The target is an HTH LytTR-type domain-containing protein from Flavobacteriaceae.

Target sequence, possibly a single domain of the protein: MTISGKNKSETLKIFESDFVFAKAQQNYVDVYYKTEIGIEQKTFRNTLSNIMKQLPKAWQVHRSYLVNLDYLTSLEGNARKRFMRISETEETIPISQVYYEALHKRLSN

Starting antibody Fv, numbered sequentially along its heavy (H:) and light (L:) chains: VH: QVQLQESGAELVRPGASVKLSCKASGYTSIYYLMNWVKQRPGQGLEWIGNIWVSDGKINYNQKFKDKATLTVDKSSNTAYIQLSSPTSEDSAVYYCTRIYRTFTYWGQGTTLTVSA VL: DIQLTQSPALMSASPGEKVTMTCSASSSVFLIYWYQQKPRSSPKPWIYLASKLESGVPARFSGSGSGTSYSLTISSMEAEDAATYYCQQLLNGRITFGGGTKLELK

Computed backbone of the complex, before any changes:
Amino acid sequence: MTISGKNKSETLKIFESDFVFAKAQQNYVDVYYKTEIGIEQKTFRNTLSNIMKQLPKAWQVHRSYLVNLDYLTSLEGNARKRFMRISETEETIPISQVYYEALHKRLSN
Amino acid sequence: QVQLQESGAELVRPGASVKLSCKASGYTSIYYLMNWVKQRPGQGLEWIGNIWVSDGKINYNQKFKDKATLTVDKSSNTAYIQLSSPTSEDSAVYYCTRIYRTFTYWGQGTTLTVSA
Amino acid sequence: DIQLTQSPALMSASPGEKVTMTCSASSSVFLIYWYQQKPRSSPKPWIYLASKLESGVPARFSGSGSGTSYSLTISSMEAEDAATYYCQQLLNGRITFGGGTKLELK
């Protein structure tokens, strides 16, 4: 699959299974993906919504985070603060209340 | 691709501390959850506890909190379980299992026999 | 900790019969796994995320459920399906196994 920013010269070609997570920062989205040497990151000038449309495996869990649920290892926390731990990174991924019920339903089948 | 190599079978006397190992090899990262599972002959699976290899955070089954000590050596990608004061009830097969993404991987198991 | 209760503990089925076994949780869970174990072998991953088959698992197997109630179904029993099946949950970094269902060929 191909991921692009608003600038056409900003592109990334990866397999769908190599997408791990994405994080929005101001007007940019950092996309994290697997390579042969580990996890790498590419920054795109774009919105999280537009990046999500290009990522078939992306699931939104927070206003600023998309995750590939195939990398989910553990759901953690309590009703006041929920997060997940995923493979390939030490970074914990916050889960906001708005997205929690949909995520729960998605994982519960 | 990923292999979990557990240490060999052990025969120990009651009270003699024992330490079992589980080395992850092949294509691996350090960002995974390593579990230890006990199975006595003809019995079900019992979760002992786990350790996040990357940061060393540990969860114990309360039943095993005073029996088992989990550690990891990040540089060798090896997890350990130490069993204190073994009794015949600790005679079992001990599995390491790795959770990576939503999949689990299992070692071959280590048979521990605590002689009378 | 969350308790998982598997039912029945022991069952038999003839070739071709539909088999259903259950896994009930003491509170809601959602990372549910199933394992197949044959004598003198380690458990084999069989079903993940309640319903997704591991690679190499025959299509006659299926998993379903949500919340506190989950099941594993074999649409048509084969002799090779005789084994013990365990369910497992993972929540807040903590794992629970069910007690197992031993499935025998009648």

All structures and outcomes described here are computed predictions, and binding has not been measured.

The first design combines H:Y31F in CDR-H1 with H:T102V in CDR-H3, and predicted binding is reduced. In the starting antibody, H:Tyr31 lies against the target loop from Ser87 to Glu90 (target residues carry no prefix), while H:Thr102 contacts Asp70 and Leu72 and pairs with their backbones. Each change removes a hydroxyl group, and the variant cannot be placed reliably on the target, although either change could be responsible. The starting antibody remains the parent sequence, the best so far and the basis for the next change.

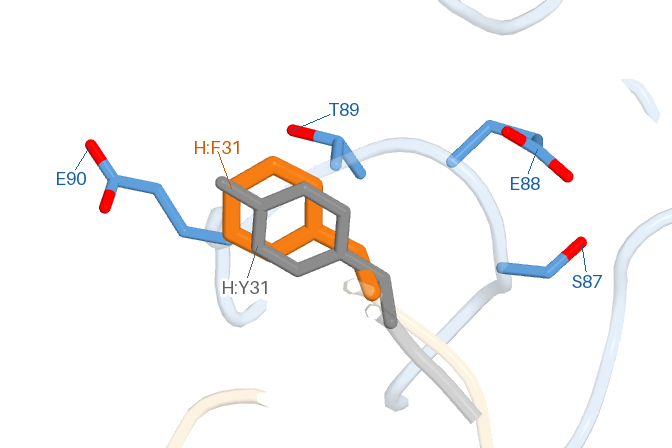
H:Y31F beside target Ser87 to Glu90, with the old side chain in gray, the new one in orange and target residues in blue. Throughout, dashed lines are the polar contacts of just the one model drawn; some don't hold up in repeat predictions, and the text doesn't count them.

With L:L31I in CDR-L1, predicted binding is essentially unchanged. The leucine only grazes Leu72 to Leu75 and Leu107, and the isoleucine stays similarly loose beside Leu72, Thr73 and Leu75. So light a contact probably distinguishes little between isomers, and the change is not kept.

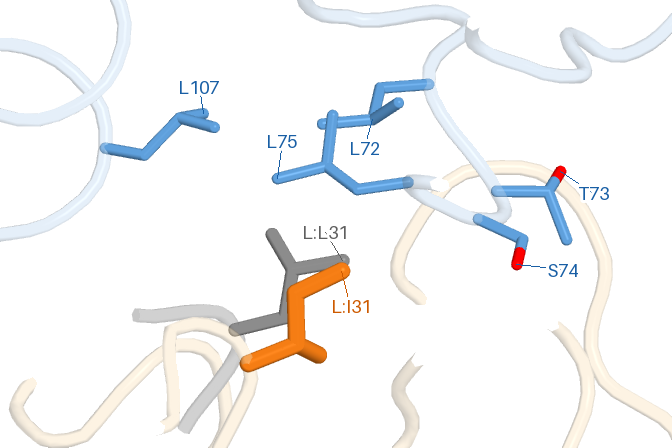
L:L31I near target Leu72 to Leu75 and Leu107.

The CDR-H3 change H:R101F is strongly disfavored by the calculation. H:Arg101 rests against Tyr71 and hydrogen-bonds to Ser87 through its own backbone, whereas the variant has no dependable binding mode. A rigid, nonpolar ring seems a poor substitute for a long, flexible, charged side chain here, even next to a target aromatic.

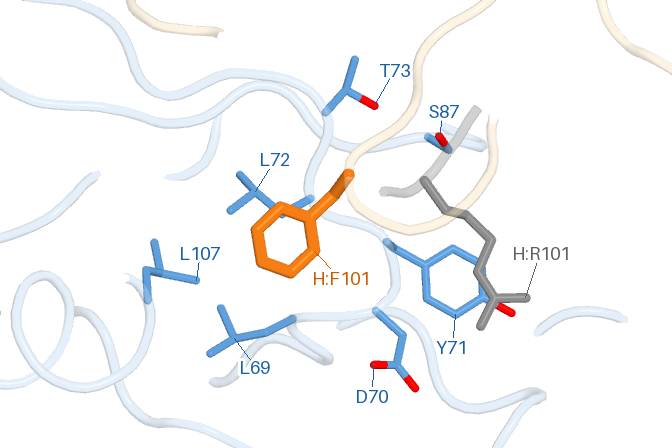
H:R101F, overlaid on the pose of the parent sequence, with target residues including Asp70, Tyr71 and Ser87.

In CDR-H2, H:W52H brings a large predicted loss. The tryptophan covers Thr73, Ser74 and Arg85 on the target's strands, and with histidine the complex becomes uncertain. The smaller, more polar ring presumably cannot span the same surface.

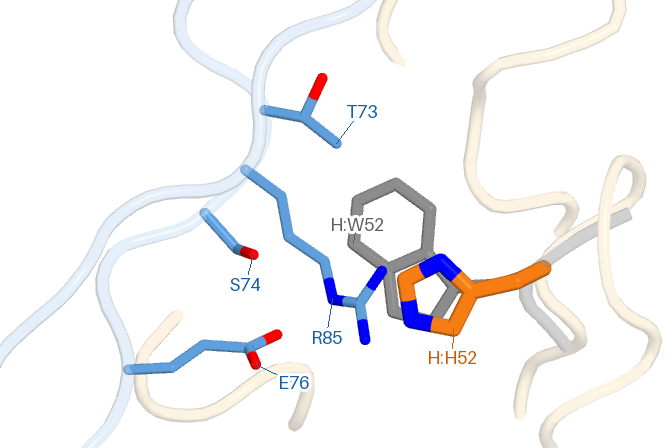
H:W52H facing target Thr73, Ser74, Glu76 and Arg85.

At the same position, H:W52D is predicted to diminish binding sharply. Aspartate could in principle pair with Arg85, but no reliable arrangement emerges. Taken with the histidine result, this suggests that the site depends on the broad face of the indole, and H:Trp52 stays.

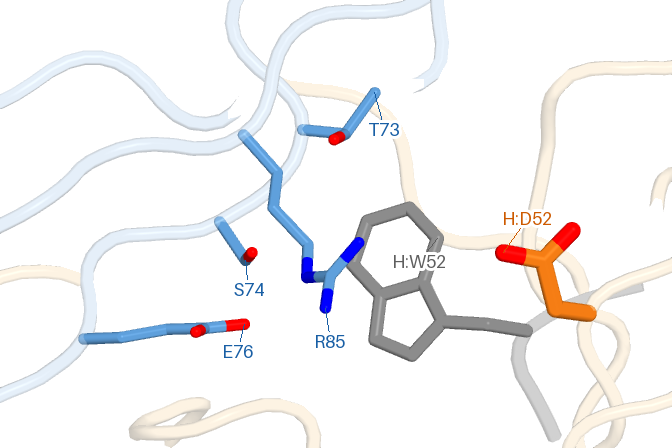
H:W52D with target Thr73, Ser74, Glu76 and Arg85.

A design pairing H:S54N in CDR-H2 with L:L31R is much less likely to bind, by the model. Both original residues are marginal contacts, H:Ser54 near Arg85 and Glu90, and L:Leu31 near a patch that includes Leu72, Leu75 and Leu107. The variant's position is unresolved. A bulky, charged arginine among those leucines is a plausible cause, but its effect cannot be separated from that of the asparagine.

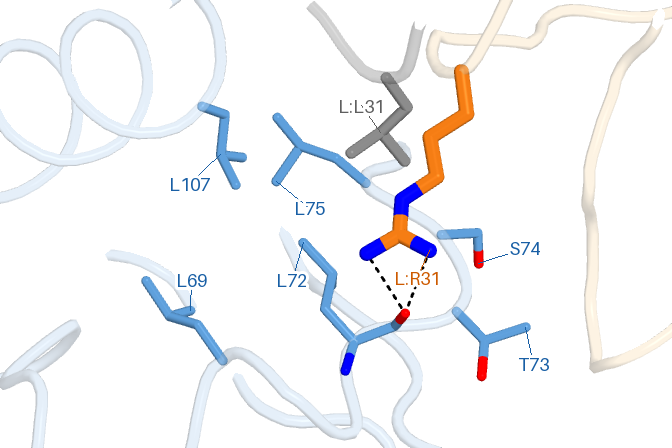
L:L31R beside target Leu69, Leu72 to Leu75 and Leu107.

Together, H:K57E in CDR-H2 and H:T102L give a predicted gain. H:Lys57 forms a salt bridge with Glu76 but sits close to the like charge of Arg85. Glutamate gives up that bridge and pairs with Arg85 instead, turning a likely repulsion into an attraction. H:Leu102 still contacts Asp70 and Leu72 and retains the backbone hydrogen bond to Leu72, though not that to Asp70. Elsewhere, L:Lys52 no longer lies near the like charge of Arg106, while H:Arg101 approaches Lys34. Better charge matching and a larger nonpolar side chain may both contribute, and this design becomes the parent sequence.

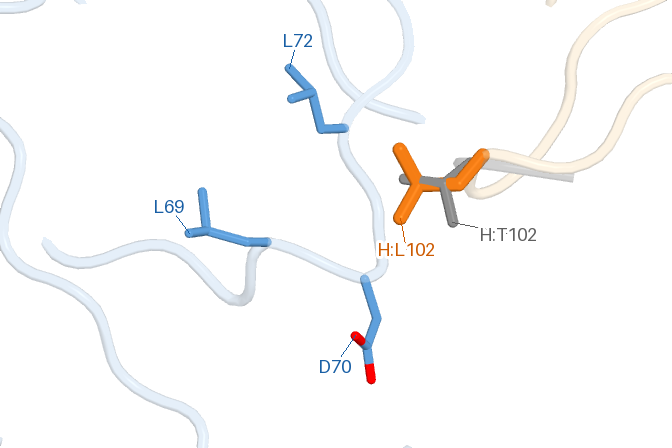
H:T102L next to target Leu69, Asp70 and Leu72.

When H:Y31L is combined with L:F30Y in CDR-L1, predicted binding is greatly reduced. The first change removes the ring lying along Ser87 to Glu90, and the second adds a hydroxyl to the ring that meets Leu75 and His104. Either might disturb the fit, and there is no trustworthy structure of the variant to decide between them.

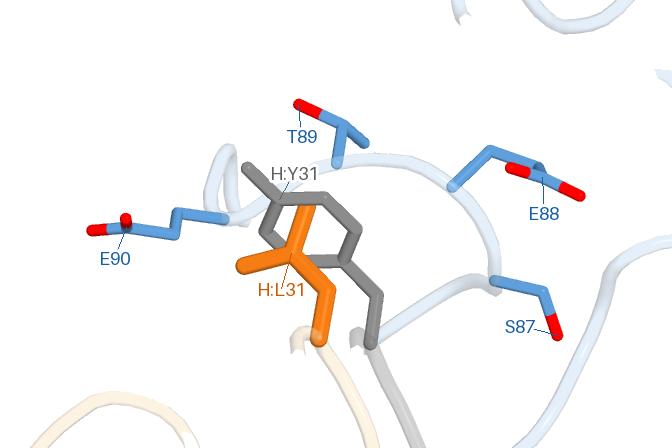
H:Y31L, superimposed on the pose of the parent sequence, beside target Ser87 to Glu90.

The calculation strongly disfavors L:N92L in CDR-L3. L:Asn92 pairs backbone to backbone with Leu75, leans on Glu76 and hydrogen-bonds to the main chain of Gly77. Leucine is similar in size but its side chain cannot make that last bond, which may be why the variant finds no settled position.

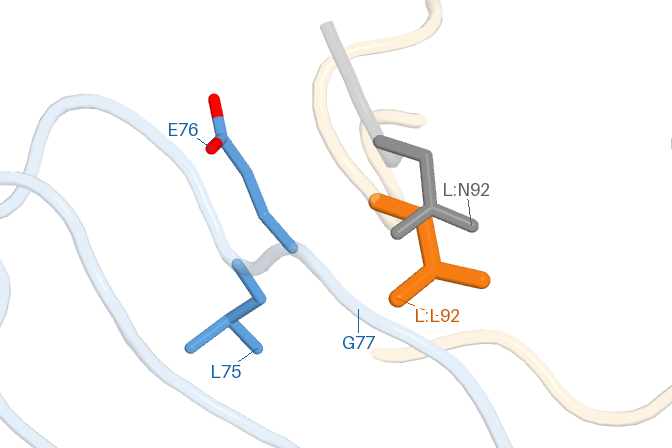
L:N92L alongside target Leu75, Glu76 and Gly77.

The combination of H:Y31S and L:N92V produces a large predicted loss. Serine offers the Ser87 to Glu90 loop far less surface than tyrosine, and valine lacks the amide that reaches Gly77. The complex is again poorly defined, consistent with earlier results at both positions, though the share of each change is unknown.

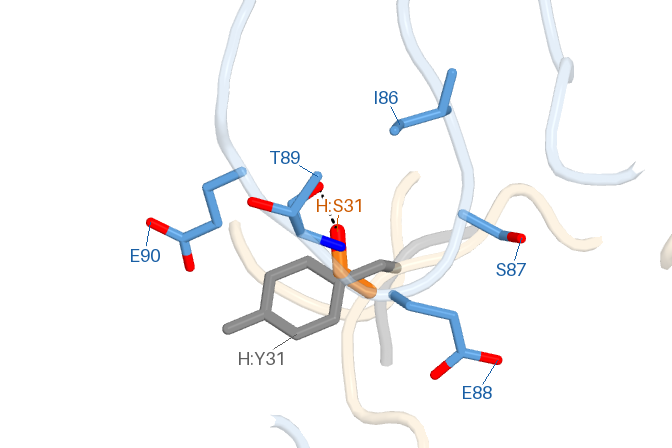
H:Y31S against target Ile86 to Glu90.

On its own, L:F30I is predicted to boost binding. Where phenylalanine contacts Leu75 and His104, isoleucine also engages Leu107, and the neighboring L:Leu31 now settles against Leu75. A compact, branched side chain appears to fit this largely hydrophobic patch between strand and helix better than a flat ring. The change joins the parent sequence.

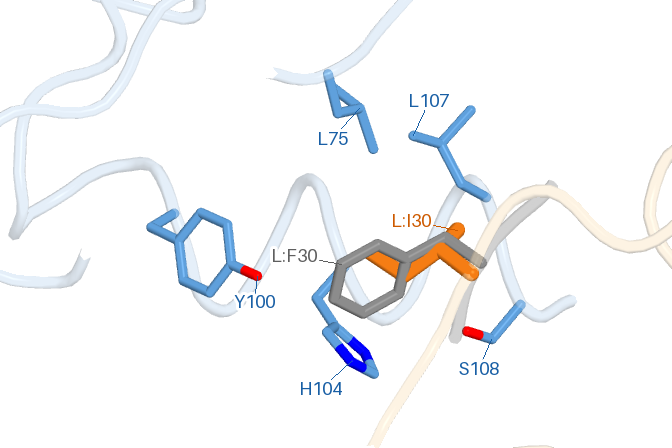
L:F30I among target Leu75, Tyr100, His104, Leu107 and Ser108.

Introducing H:Y100F in CDR-H3 along with L:N92S makes the antibody far less likely to bind, by the model. H:Tyr100 lies against Ser87 and Glu88 and hydrogen-bonds to the latter, which a phenylalanine side chain cannot do. Serine, though polar, may be too short to replace L:Asn92 at Gly77. Both explanations are tentative, since the changes come together and the variant cannot be positioned with confidence.

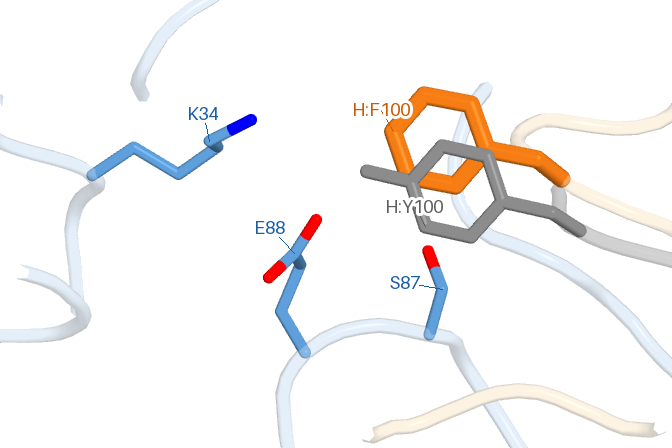
H:Y100F near target Lys34, Ser87 and Glu88.

Predicted binding is reduced by H:F103K in CDR-H3 together with L:L91F in CDR-L3. Neither H:Phe103 nor its replacement contacts the target consistently, while L:Phe91 only brushes Leu75 and the target's Tyr100, where leucine sits firmly against Leu75. L:Leu31 gains contact with Leu72, but H:Trp52 loses Ser74, H:Ser54 loses Glu90 and H:Tyr100 loses Ser87. Such scattered losses suggest a shift in how the antibody sits, and the design is set aside.

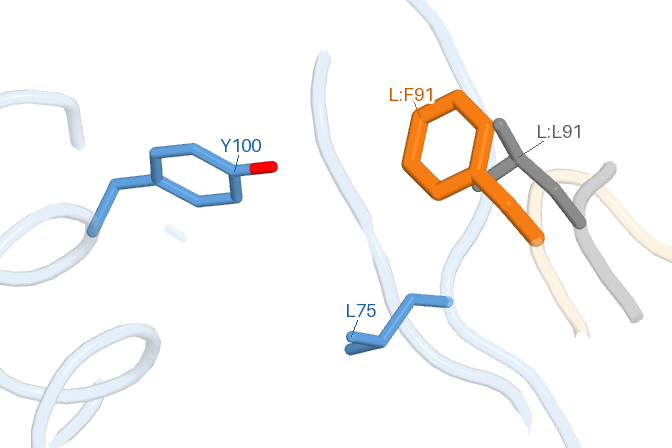
L:L91F with target Leu75 and Tyr100.

The next design, H:D55A in CDR-H2 with L:G93P in CDR-L3, is disfavored by the calculation. Alanine forfeits the salt bridge to Arg85 and only skims Glu90. Proline, which has no backbone NH, touches Glu76 but loses the glycine's backbone hydrogen bonds to Ser74 and Glu76. Nearby contacts also rearrange: H:Trp52 and H:Ser54 hydrogen-bond to Glu90 and H:Leu33 meets Thr73, while H:Tyr31 leaves Ser87 and H:Trp52 leaves Ser74. The new interactions apparently fail to compensate.

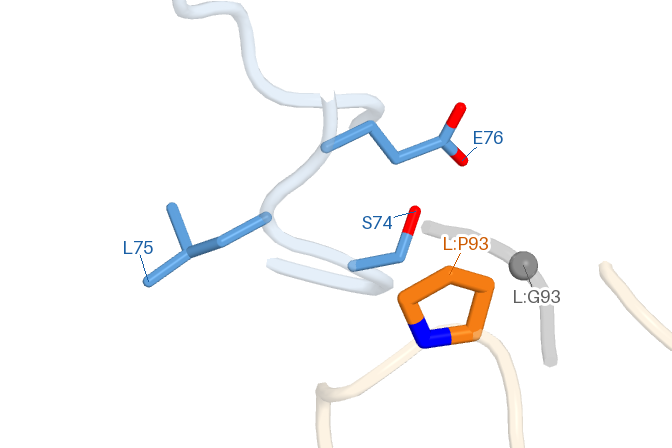
L:G93P beside target Ser74, Leu75 and Glu76.

With L:L91F and L:G93S together, predicted binding is improved. Here L:Phe91 keeps the leucine's contact with Leu75 and extends to Glu76. L:Ser93 preserves the backbone hydrogen bonds to Ser74 and Glu76 and adds a side-chain bond to Glu76. Because L:L91F also appears in a disfavored design, the accompanying change seems to matter, but neither change is tested alone. Both enter the parent sequence.

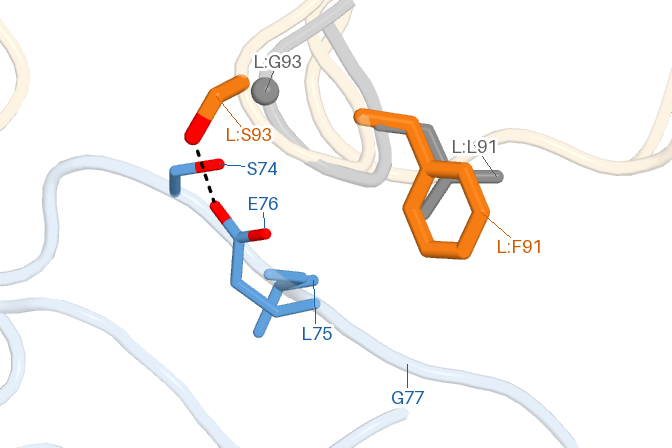
L:G93S and L:L91F along target Ser74 to Gly77.

The CDR-H1 change H:S29Y leads to a large predicted loss. Serine makes only glancing contact with Glu88, whereas tyrosine reaches Ile37 and Gly38, lying against them and hydrogen-bonding to their backbone. These added contacts do not explain the result, and the serine is retained.

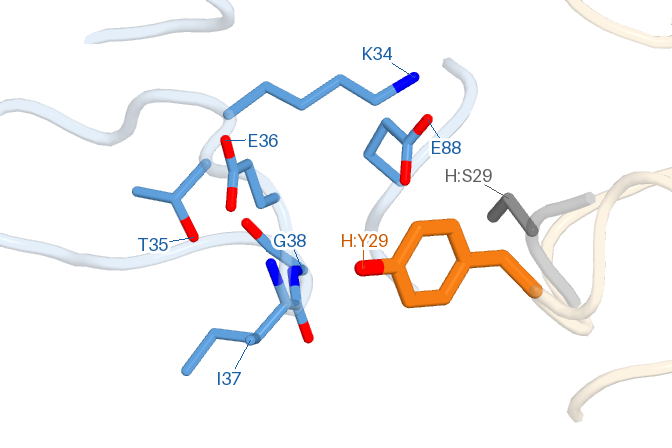
H:S29Y with target Lys34 to Gly38 and Glu88.

In CDR-H3, H:L102G is predicted to diminish binding. Leucine both contacts Leu72 and pairs with its backbone, while glycine does neither and merely skirts Asp70. Contacts appear elsewhere, including H:Tyr27 with Lys34 and L:Leu31 with Leu72, but H:Tyr31 and H:Tyr100 lose Ser87, and H:Trp52 loses Ser74. A side chain here probably helps hold the loop in position for backbone pairing, and the leucine stays.

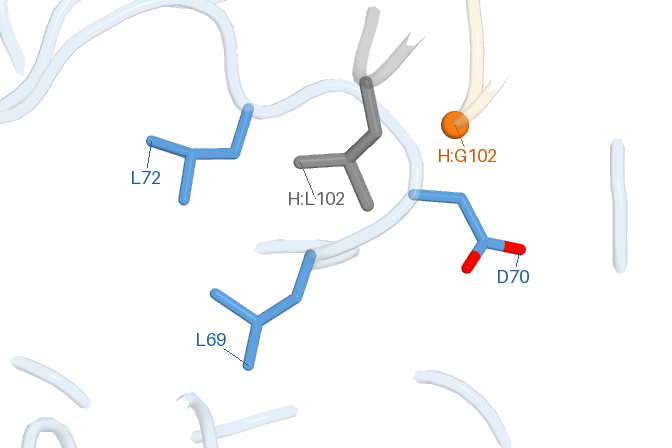
H:L102G next to target Leu69, Asp70 and Leu72.

The best design overall carries H:K57E, H:T102L, L:F30I, L:L91F and L:G93S. The calculation strongly favors it over the starting antibody, and its interface is predicted with confidence.

Final sequence: VH: QVQLQESGAELVRPGASVKLSCKASGYTSIYYLMNWVKQRPGQGLEWIGNIWVSDGEINYNQKFKDKATLTVDKSSNTAYIQLSSPTSEDSAVYYCTRIYRLFTYWGQGTTLTVSA VL: DIQLTQSPALMSASPGEKVTMTCSASSSVILIYWYQQKPRSSPKPWIYLASKLESGVPARFSGSGSGTSYSLTISSMEAEDAATYYCQQLFNSRITFGGGTKLELK

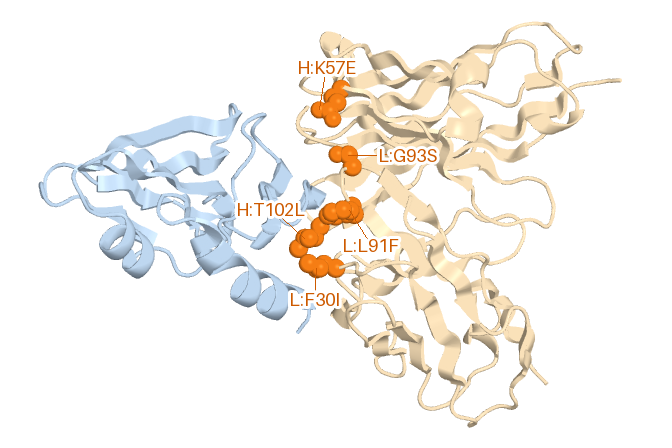
The whole final complex, with the target in pale blue, the antibody in pale orange and side chains that differ from the start as orange spheres.

For this target, the predictions favor a binder that follows the stretch from Asp70 to Gly77 with backbone hydrogen bonds from CDR-H3 and CDR-L3. Along it, they prefer a long, polar H:Arg101 against Tyr71, a side chain such as that of H:Leu102 against Leu72, and the amide of L:Asn92 at Gly77. The large ring of H:Trp52 is preferred over Thr73, Ser74 and Arg85, and the branched aliphatic L:Ile30 at Leu75, His104 and Leu107. Other preferences rest on paired changes and are less certain: acidic H:Asp55 and H:Glu57 around Arg85, H:Tyr31 and H:Tyr100 on the loop bearing Ser87 and Glu88, and L:Phe91 with the small hydrogen-bonding L:Ser93 at Glu76.

The predictions argue against shrinking H:Trp52, replacing H:Arg101 or L:Asn92 with a hydrophobic residue, reducing H:Leu102 to glycine, or putting a bulky ring in place of H:Ser29. More tentatively, they also discourage a positive charge in place of L:Leu31 or H:Phe103, and proline where CDR-L3 bonds to the target through its backbone.